# Shaping a nanobody interface for FliW

The target is the flagellar assembly factor FliW from Paenibacillus, possibly a single domain of it. The binder is a nanobody of 117 residues.

Target sequence: MNRSEIISFSKGLPGFEELKQYVLEEHNEVFSYLKSTEREEVSFVVVDPFPFFPEYEFQASEEALEEIEFVDGENLEIKCIVTLHSNVQKTTANLLAPLIINANKKQGKQIVLHDNGYTAKHLLWPNVIHTEGGDR

Starting binder sequence: EVQLVESGGGLVQPGGSLRLSCVGSGRIDDIPIMGWYRQAPGQEPEFLARIIGNDHTSYADSVKGRFTISRDLAKSTVYLQMDYLKPEDTAVYYCNAFILLTMRYAWGQGTQVTVSS

Modelled complex:
């Protein structure tokens, strides 16, 4: 399903704190663009991390959940910013600082995780076979 | 510029099996999303199966338990194993690949599957 929603980030994103309003344009069930409505050249590729990192888990603080007005029974979406690389095998996801999005209230926040062993540069799928020296 | 080619289609009796293959003009083992769709005449394309990353699979309800998507990393090939085929599975079957750098899908030309007694 391809949907397009306006999401408010009341604290902005790191490095772009002044930009508060984004369109989340879904391209498929895992990849989306997150595009600023306030400065058109600012956009991010974001991913649903769980199909790529099935053991990824964390708890958002009560303060973070309150900032996005989350209540039990609502849909909480998780997205991670992707750093694209011209060698697609080197593309990474930022698992250290996910975006939490209240899909019902259209509010989001980027949080920073602690003590979980995650980094800002996890390879998107770590079991990629390199092709130099294949059977042929 | 990825070009995809499906093969393995054909005529099969109800209850039979076919294995479809999808290969690319270059490596496809690092494509983040590979999928299979089918289209019968006059209908919208129907999602069947996808593989995300190396091993995250999902299926349409209409084919769960009968169809299996897989990748052969050494051969850089994606498969759709189709078992217990029914006449309603008759369609052109397409593979596709999500190209992350362009955020667009590349599609193959399709292979015909006909299930008829």
């Amino acid at each position: 399903m391809n949907r397009s929603e306006i999401i408010s980030f009341s604290k902005g994103l790191p490095g772009f704190e002044e930009l508060k309003q984004y369109v989340l344009e879904e391209h498929n069930e895992v990849f989306s663009y997150l595009k600023s409505t306030e400065r058109e050249e600012v956009s991010f590729v974001v991913v649903d991390p769980f199909p790529f990192f099935p053991e990824y888990e964390f708890q958002a603080s009560e303060e973070a959940l309150e900032e996005i007005e989350f209540v039990d029974g609502e849909n909480l979406e998780i997205k991670c910013i992707v750093t694209l690389h011209s060698n697609v095998q080197k593309t990474t996801a930022n698992l250290l600082a996910p975006l939490i999005i209240n899909a019902n209230k259209k509010q989001g926040k980027q949080i920073v995780l602690h003590d979980n062993g995650y980094t800002a540069k996890h390879l998107l799928w770590p079991n990629v076979i390199h092709t130099e020296g294949g059977d042929r | 510029e990825v070009q995809l080619v499906e093969s393995g289609g054909g005529l099969v009796q109800p209850g039979g099996s076919l294995r479809l293959s999808c290969v690319g003009s270059g490596r496809i083992d690092d494509i983040p999303i590979m999928g299979w769709y089918r289209q019968a005449p006059g209908q919208e394309p129907e999602f069947l199966a996808r593989i995300i990353g190396n091993d995250h699979t999902s299926y349409a309800d209409s084919v769960k338990g009968r169809f299996t998507i897989s990748r052969d990393l050494a051969k850089s090939t994606v498969y759709l194993q189709m078992d217990y085929l029914k006449p309603e599975d008759t369609a052109v079957y397409y593979c596709n690949a999500f190209i992350l750098l362009t955020m667009r899908y590349a599609w193959g030309q399709g292979t015909q599957v006909t299930v008829s007694s």

Numbering is sequential along each chain and follows no antibody scheme. All structures and outcomes here are computed predictions, untested by experiment.

The site on FliW includes strand residues F31, S32, Y33 and V45, next to a largely polar loop running from H27 to V30. Other loops supply hydrophobic P51, F52, L84, L124 and W125, while V88 and Q89 lie in a helix.

At the start, the binder's CDR1 loop rests on target V30, F31, F52 and Q89. CDR2 covers target P51 and F52 and forms a salt bridge with E29, and CDR3 reaches from target H27 across the strands to V88. Each design is made from and compared with the baseline, the best binder so far. Its changes carry forward only if it becomes the new baseline.

## CDR1 and CDR2 around target F31 and F52

Design 1 combines I33M in CDR1 with N54P in CDR2. Predicted target engagement is comparable to the baseline's. Binder I33 lies against target V30 and F31, whereas methionine reaches N28 instead. Position 54 only grazes the target with either side chain. Elsewhere, binder I52 gains target V30 and binder L101 loses target V88, so gains and losses may cancel. Neither change is kept.

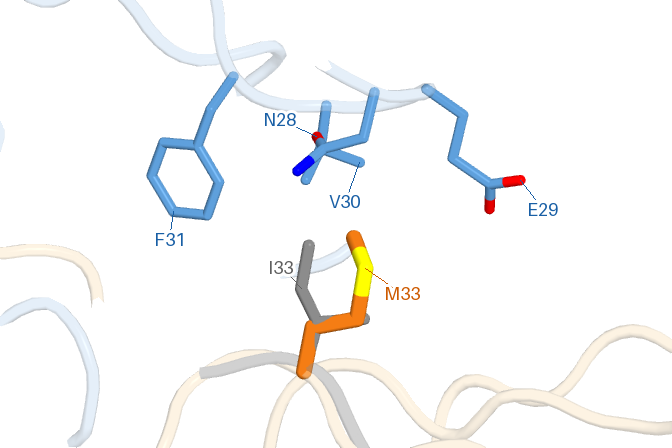
Binder I33M beside target N28, E29, V30 and F31, with the old side chain gray, the new one orange and target residues blue. Throughout, dashed lines are the polar contacts of just the one model drawn; a bond that most other predictions lack is treated as absent in the text.

Design 2, with I33D in CDR1 and I52A in CDR2, is expected to be far less able to bind. Binder I33 normally covers target V30 and F31, and binder I52 meets target E29, P51 and F52. The variant cannot be placed reliably. Lost hydrophobic packing and a new negative charge near target E29 are both plausible causes.

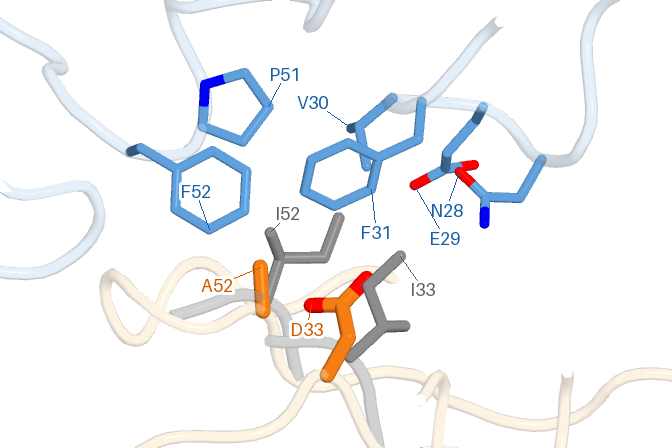
Binder I33D and I52A, overlaid on the earlier pose, near target E29, V30, F31, P51 and F52.

Design 3 makes I31E and P32A in CDR1. Binding after these changes is predicted to be far worse than the baseline's. Binder I31 only brushes target W125, while binder P32 sits against target F31 and F52. No dependable pose emerges. Replacing proline may loosen the loop, though the added charge could also be responsible.

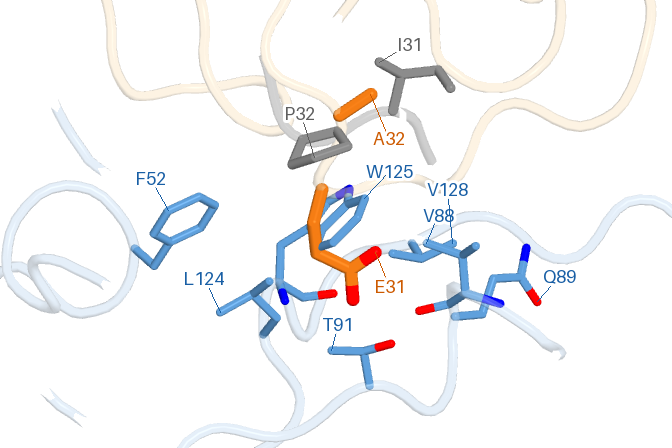
Binder I31E and P32A, overlaid on the earlier pose, near target F52, V88, Q89 and W125.

## CDR3 and CDR2, from target N28 to W125

Design 4 introduces Y105H in CDR3, and the prediction is a large impairment of binding. The binder's tyrosine lies against target N28 and hydrogen-bonds to it. With histidine, the binder's position becomes uncertain. Histidine is also aromatic and can form hydrogen bonds, so those properties alone appear insufficient here.

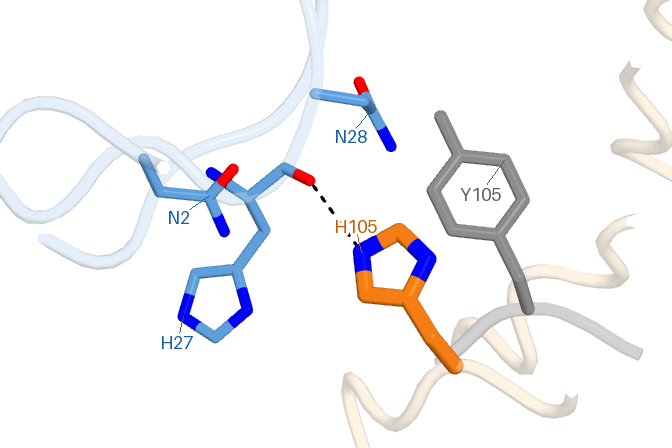
Binder Y105H beside target H27 and N28.

In design 5, G53L in CDR2 and L101S in CDR3 are together predicted to be about neutral for binding. Binder G53 hardly reaches target F52 and W125, whereas leucine packs against both. Binder S101, however, gives up leucine's contact with target V88. A gain in one loop may offset a loss in the other, and the baseline stands.

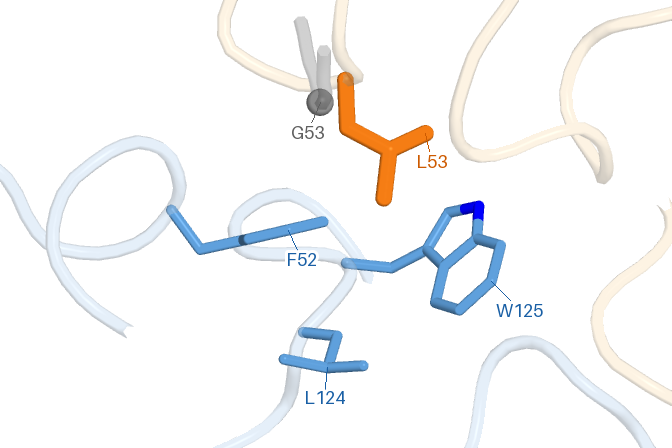
Binder G53L beside target F52, L124 and W125.

Design 6 pairs L100F with L101I in CDR3. Modelled target engagement falls sharply. In the baseline, binder L100 fits against target F31 and L84, and binder L101 against target V88. The variant has no convincing placement. Both replacements remain hydrophobic, which suggests that shape matters at one or both positions.

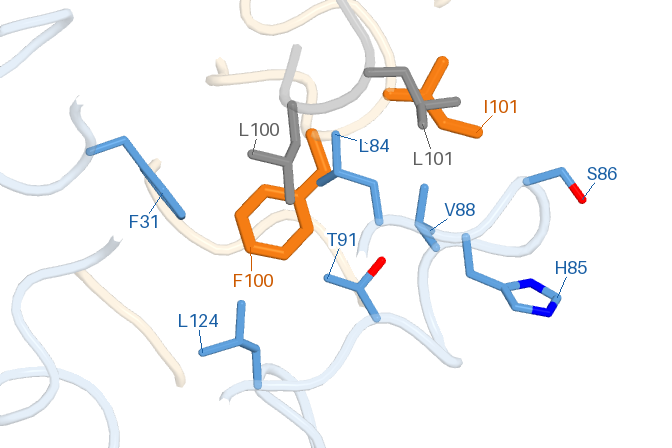
Binder L100F and L101I near target F31, L84, V88 and T91.

Design 7, with G53L alone, is expected to bind better and becomes the baseline. Where glycine has no side chain to offer, binder L53 packs against target F52, L124 and W125, plausibly burying a hydrophobic patch. Binder P32 loses target F52, but binder L100 gains target W125. New hydrogen bonds join binder D30 to target Q89 and binder N54 to the backbone of target F52. Comparison with design 5 suggests that L101S cancels this benefit.

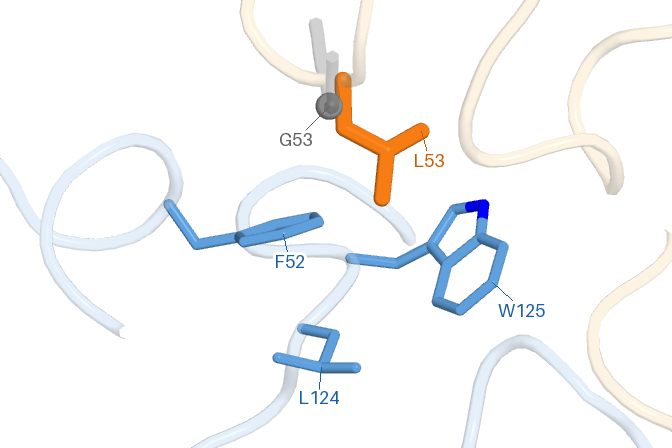
Binder G53L with target F52, L124 and W125.

Design 8 makes M103E and Y105L in CDR3. Predicted binding is far worse than that of the baseline. Binder M103 spans target H27, F31, S32, Y33 and V45, and binder Y105 hydrogen-bonds to target N28. The variant yields no trustworthy complex. Glutamate would bring charge to a largely nonpolar surface, and leucine's side chain cannot hydrogen-bond, so either could contribute.

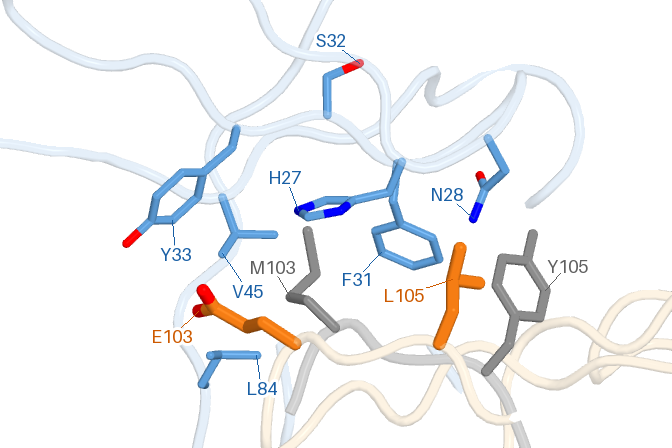
Binder M103E and Y105L near target H27, N28, F31, Y33 and V45.

If M103V is introduced, as in design 9, the computed verdict is a large loss of binding. Of methionine's partners, valine retains only target H27, and the backbone hydrogen bond to that residue disappears. Binder L53 also loses target F52, although new hydrogen bonds form elsewhere. Valine is hydrophobic but probably too short to reach across the target's strands.

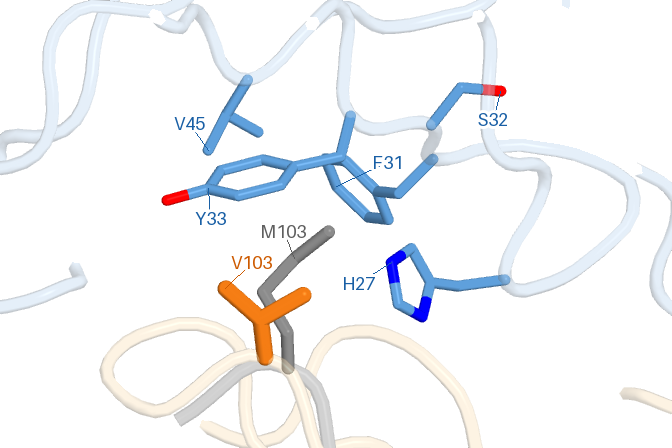
Binder M103V beside target H27, F31, S32, Y33 and V45.

## The surroundings of target H27 and W125

In design 10, D29S in CDR1 and Y105D in CDR3 are predicted to benefit binding, and both join G53L in the baseline. Binder position 29 keeps its backbone hydrogen bond to target W125. Position 105 switches its hydrogen bond from target N28 to H27, and binder N54 gains one to the backbone of target P51. A carboxylate is a natural partner for histidine, but this design cannot divide the credit between its changes.

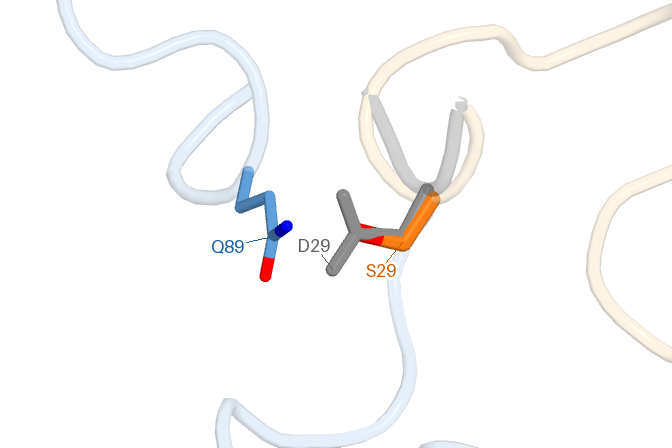
Binder D29S near target Q89.

Design 11 combines L53Y in CDR2 with L100F in CDR3. Predicted engagement is greatly reduced. In the baseline, binder L53 covers target F52, L124 and W125, and binder L100 meets target F31, L84, V88 and W125. The variant finds no reliable pose, perhaps because the rings crowd spaces that fit leucine. L100F also appears in design 6, but never alone.

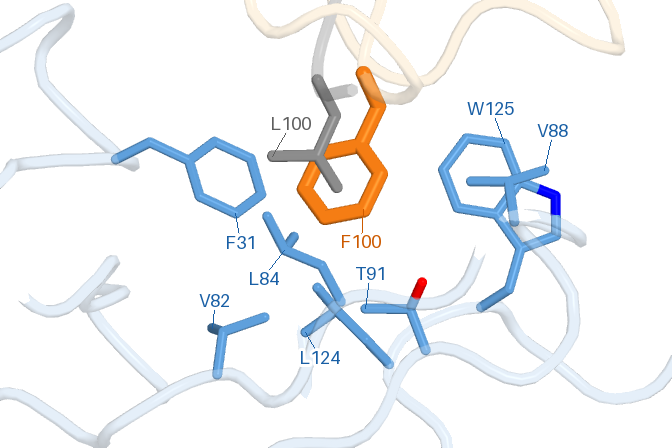
Binder L100F among target F31, L84, V88, T91 and W125.

Design 12, the reversion L53G, is expected to leave the binder far less able to bind. Leucine's packing against target F52, L124 and W125 dwindles to glancing contact with F52 and W125. Binder N54 loses its hydrogen bond to target P51, and new contacts from binder P32 and I52 apparently cannot compensate. Adding and removing this leucine thus point to the same conclusion.

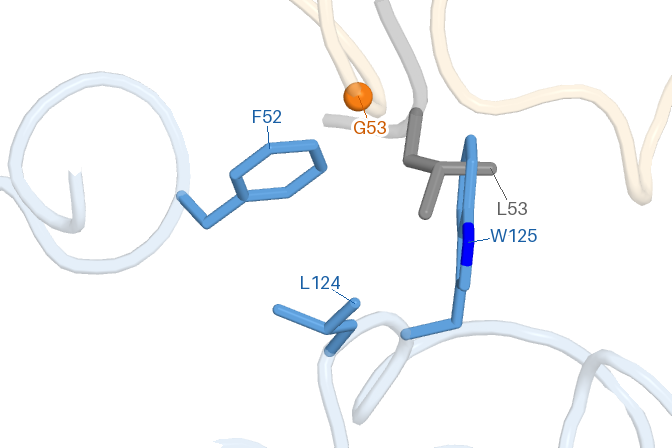
Binder L53G beside target F52, L124 and W125.

Design 13 makes I31M in CDR1. Binding afterwards is computed to be far worse than the baseline's. Binder I31 merely skims target W125, and methionine has no consistent partner, so direct contacts explain little. However, binder S29 loses its hydrogen bond to target W125, and binder D30 loses target V88 and Q89. Isoleucine may hold the loop in a shape that positions these neighbours.

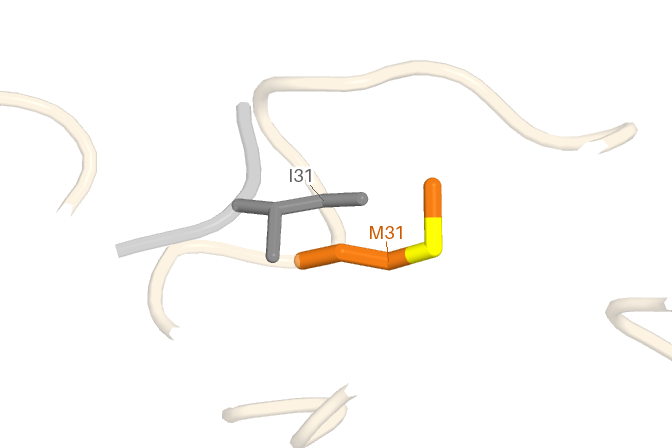
Binder I31M, with no target residue close enough to draw.

If D105L is introduced in CDR3, as in design 14, the prediction is impaired binding. Aspartate's hydrogen bond to target H27 vanishes, and leucine makes no lasting contact in its place. Binder L101 also loses target L84. This supports a useful polar interaction at binder position 105.

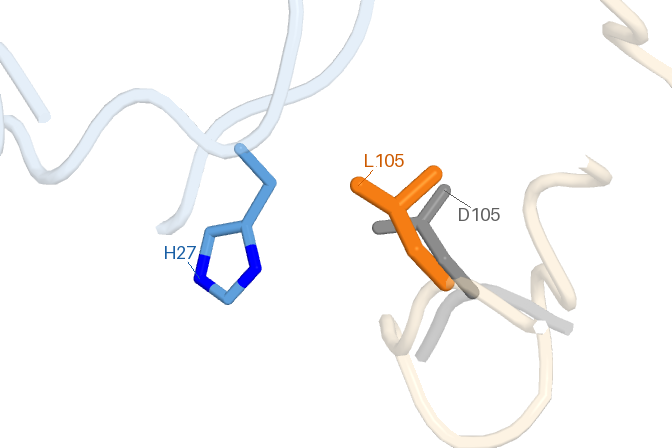
Binder D105L beside target H27.

In design 15, I31F in CDR1 and L53F in CDR2 are predicted to be detrimental to binding. Binder position 31 still only grazes target W125. Binder F53 packs against that tryptophan but lacks leucine's contacts with target F52 and L124. A flat ring may fit this patch less well than a branched chain, although I31F could share the blame.

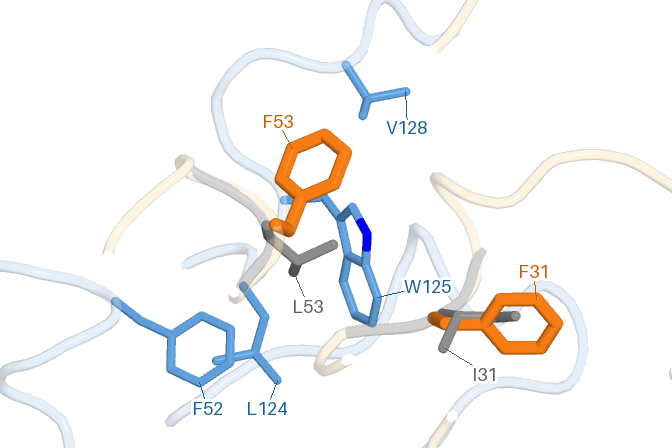
Binder L53F and I31F near target F52, L124, W125 and V128.

## The target's strands and neighbouring loops

Design 16 combines I33R in CDR1 with M103F in CDR3. Predicted target engagement improves, and both changes enter the baseline. Binder R33 exchanges isoleucine's contacts with target V30 and F31 for packing against N28 and E29, adding a salt bridge to E29. Binder F103 loses methionine's backbone hydrogen bond to target H27, but keeps the packing against H27, F31, Y33 and V45 and regains S32. Charge pairing and a broad hydrophobic ring could each help, and their effects are not separated.

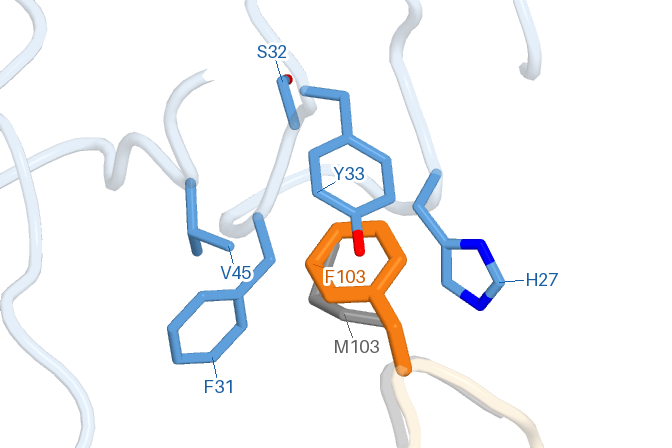
Binder M103F beside target H27, F31, S32, Y33 and V45.

Design 17, with F98R and L100V in CDR3, is expected to bind far less well. Binder F98 normally rests on target H27 and F31, while binder L100 meets target F31, L84, V88, T91 and W125. The variant's placement is uncertain. Arginine would put charge against target F31, and valine would shorten a well-surrounded side chain, so both are plausible liabilities.

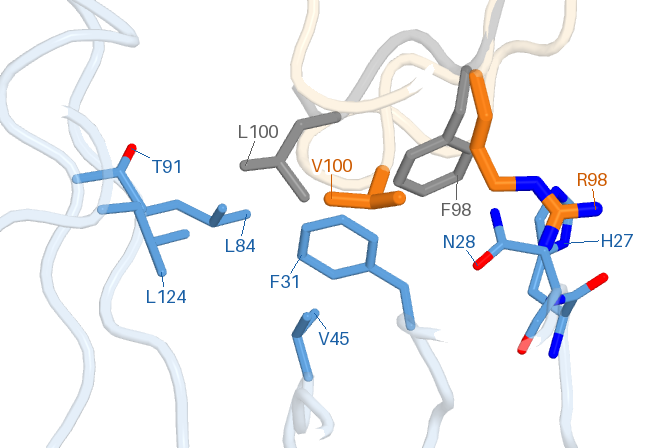
Binder F98R and L100V, overlaid on the earlier pose, near target H27, F31, L84 and T91.

Design 18 makes F98M and L101R in CDR3. Predicted binding is far below that of the baseline. The changes replace the binder's ring against target H27 and F31 and its leucine against target V88, and no reliable complex results. Losing aromatic packing or placing charge beside a valine could explain this, but neither is isolated.

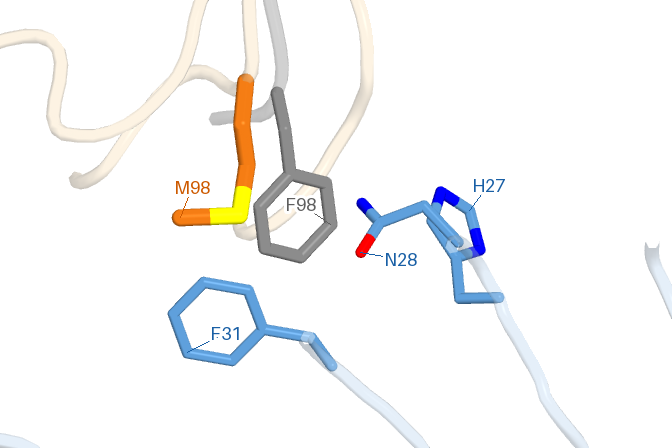
Binder F98M, overlaid on the earlier pose, near target H27, N28 and F31.

## The whole interface

The best binder is design 16, carrying D29S, I33R, G53L, M103F and Y105D. It is predicted to bind far better than the starting nanobody, and its interface is modelled with confidence.

Final binder sequence: EVQLVESGGGLVQPGGSLRLSCVGSGRISDIPRMGWYRQAPGQEPEFLARIILNDHTSYADSVKGRFTISRDLAKSTVYLQMDYLKPEDTAVYYCNAFILLTFRDAWGQGTQVTVSS

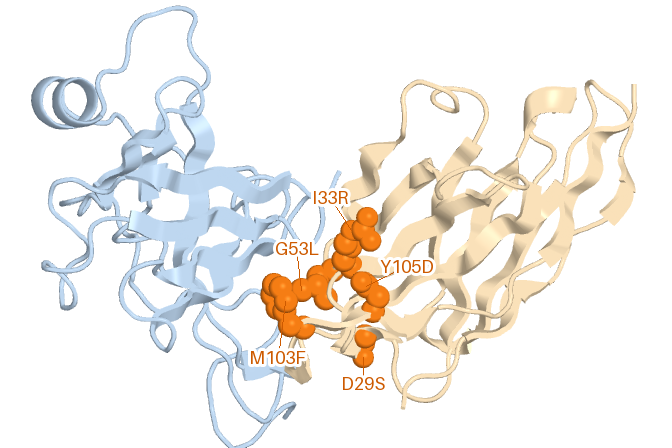
The final complex, with the target pale blue, the binder pale orange and side chains that differ from the start as orange spheres.

The predictions favor a closely fitted hydrophobic centre. The clearest case is leucine at binder position 53, against target F52, L124 and W125. Position 103 suits a far-reaching nonpolar side chain, phenylalanine or methionine, across target F31, Y33 and V45. Binder P32, I52, F98, L100 and L101 extend this surface and appear worth keeping, although their replacements all come paired with other changes.

Around that centre, the predictions favor polar partners: binder R33 alongside R50 at target E29, and binder D105 at target H27. Binder S29, D30 and N54 add hydrogen bonds, while binder I31 seems to support CDR1 despite little contact of its own.

In the binder, the predictions argue against glycine at 53, valine at 103, methionine at 31, serine at 101, and histidine or leucine at 105. Less directly, they discourage aromatic rings at 53 and 100, and charged side chains at 98, 101 and 103.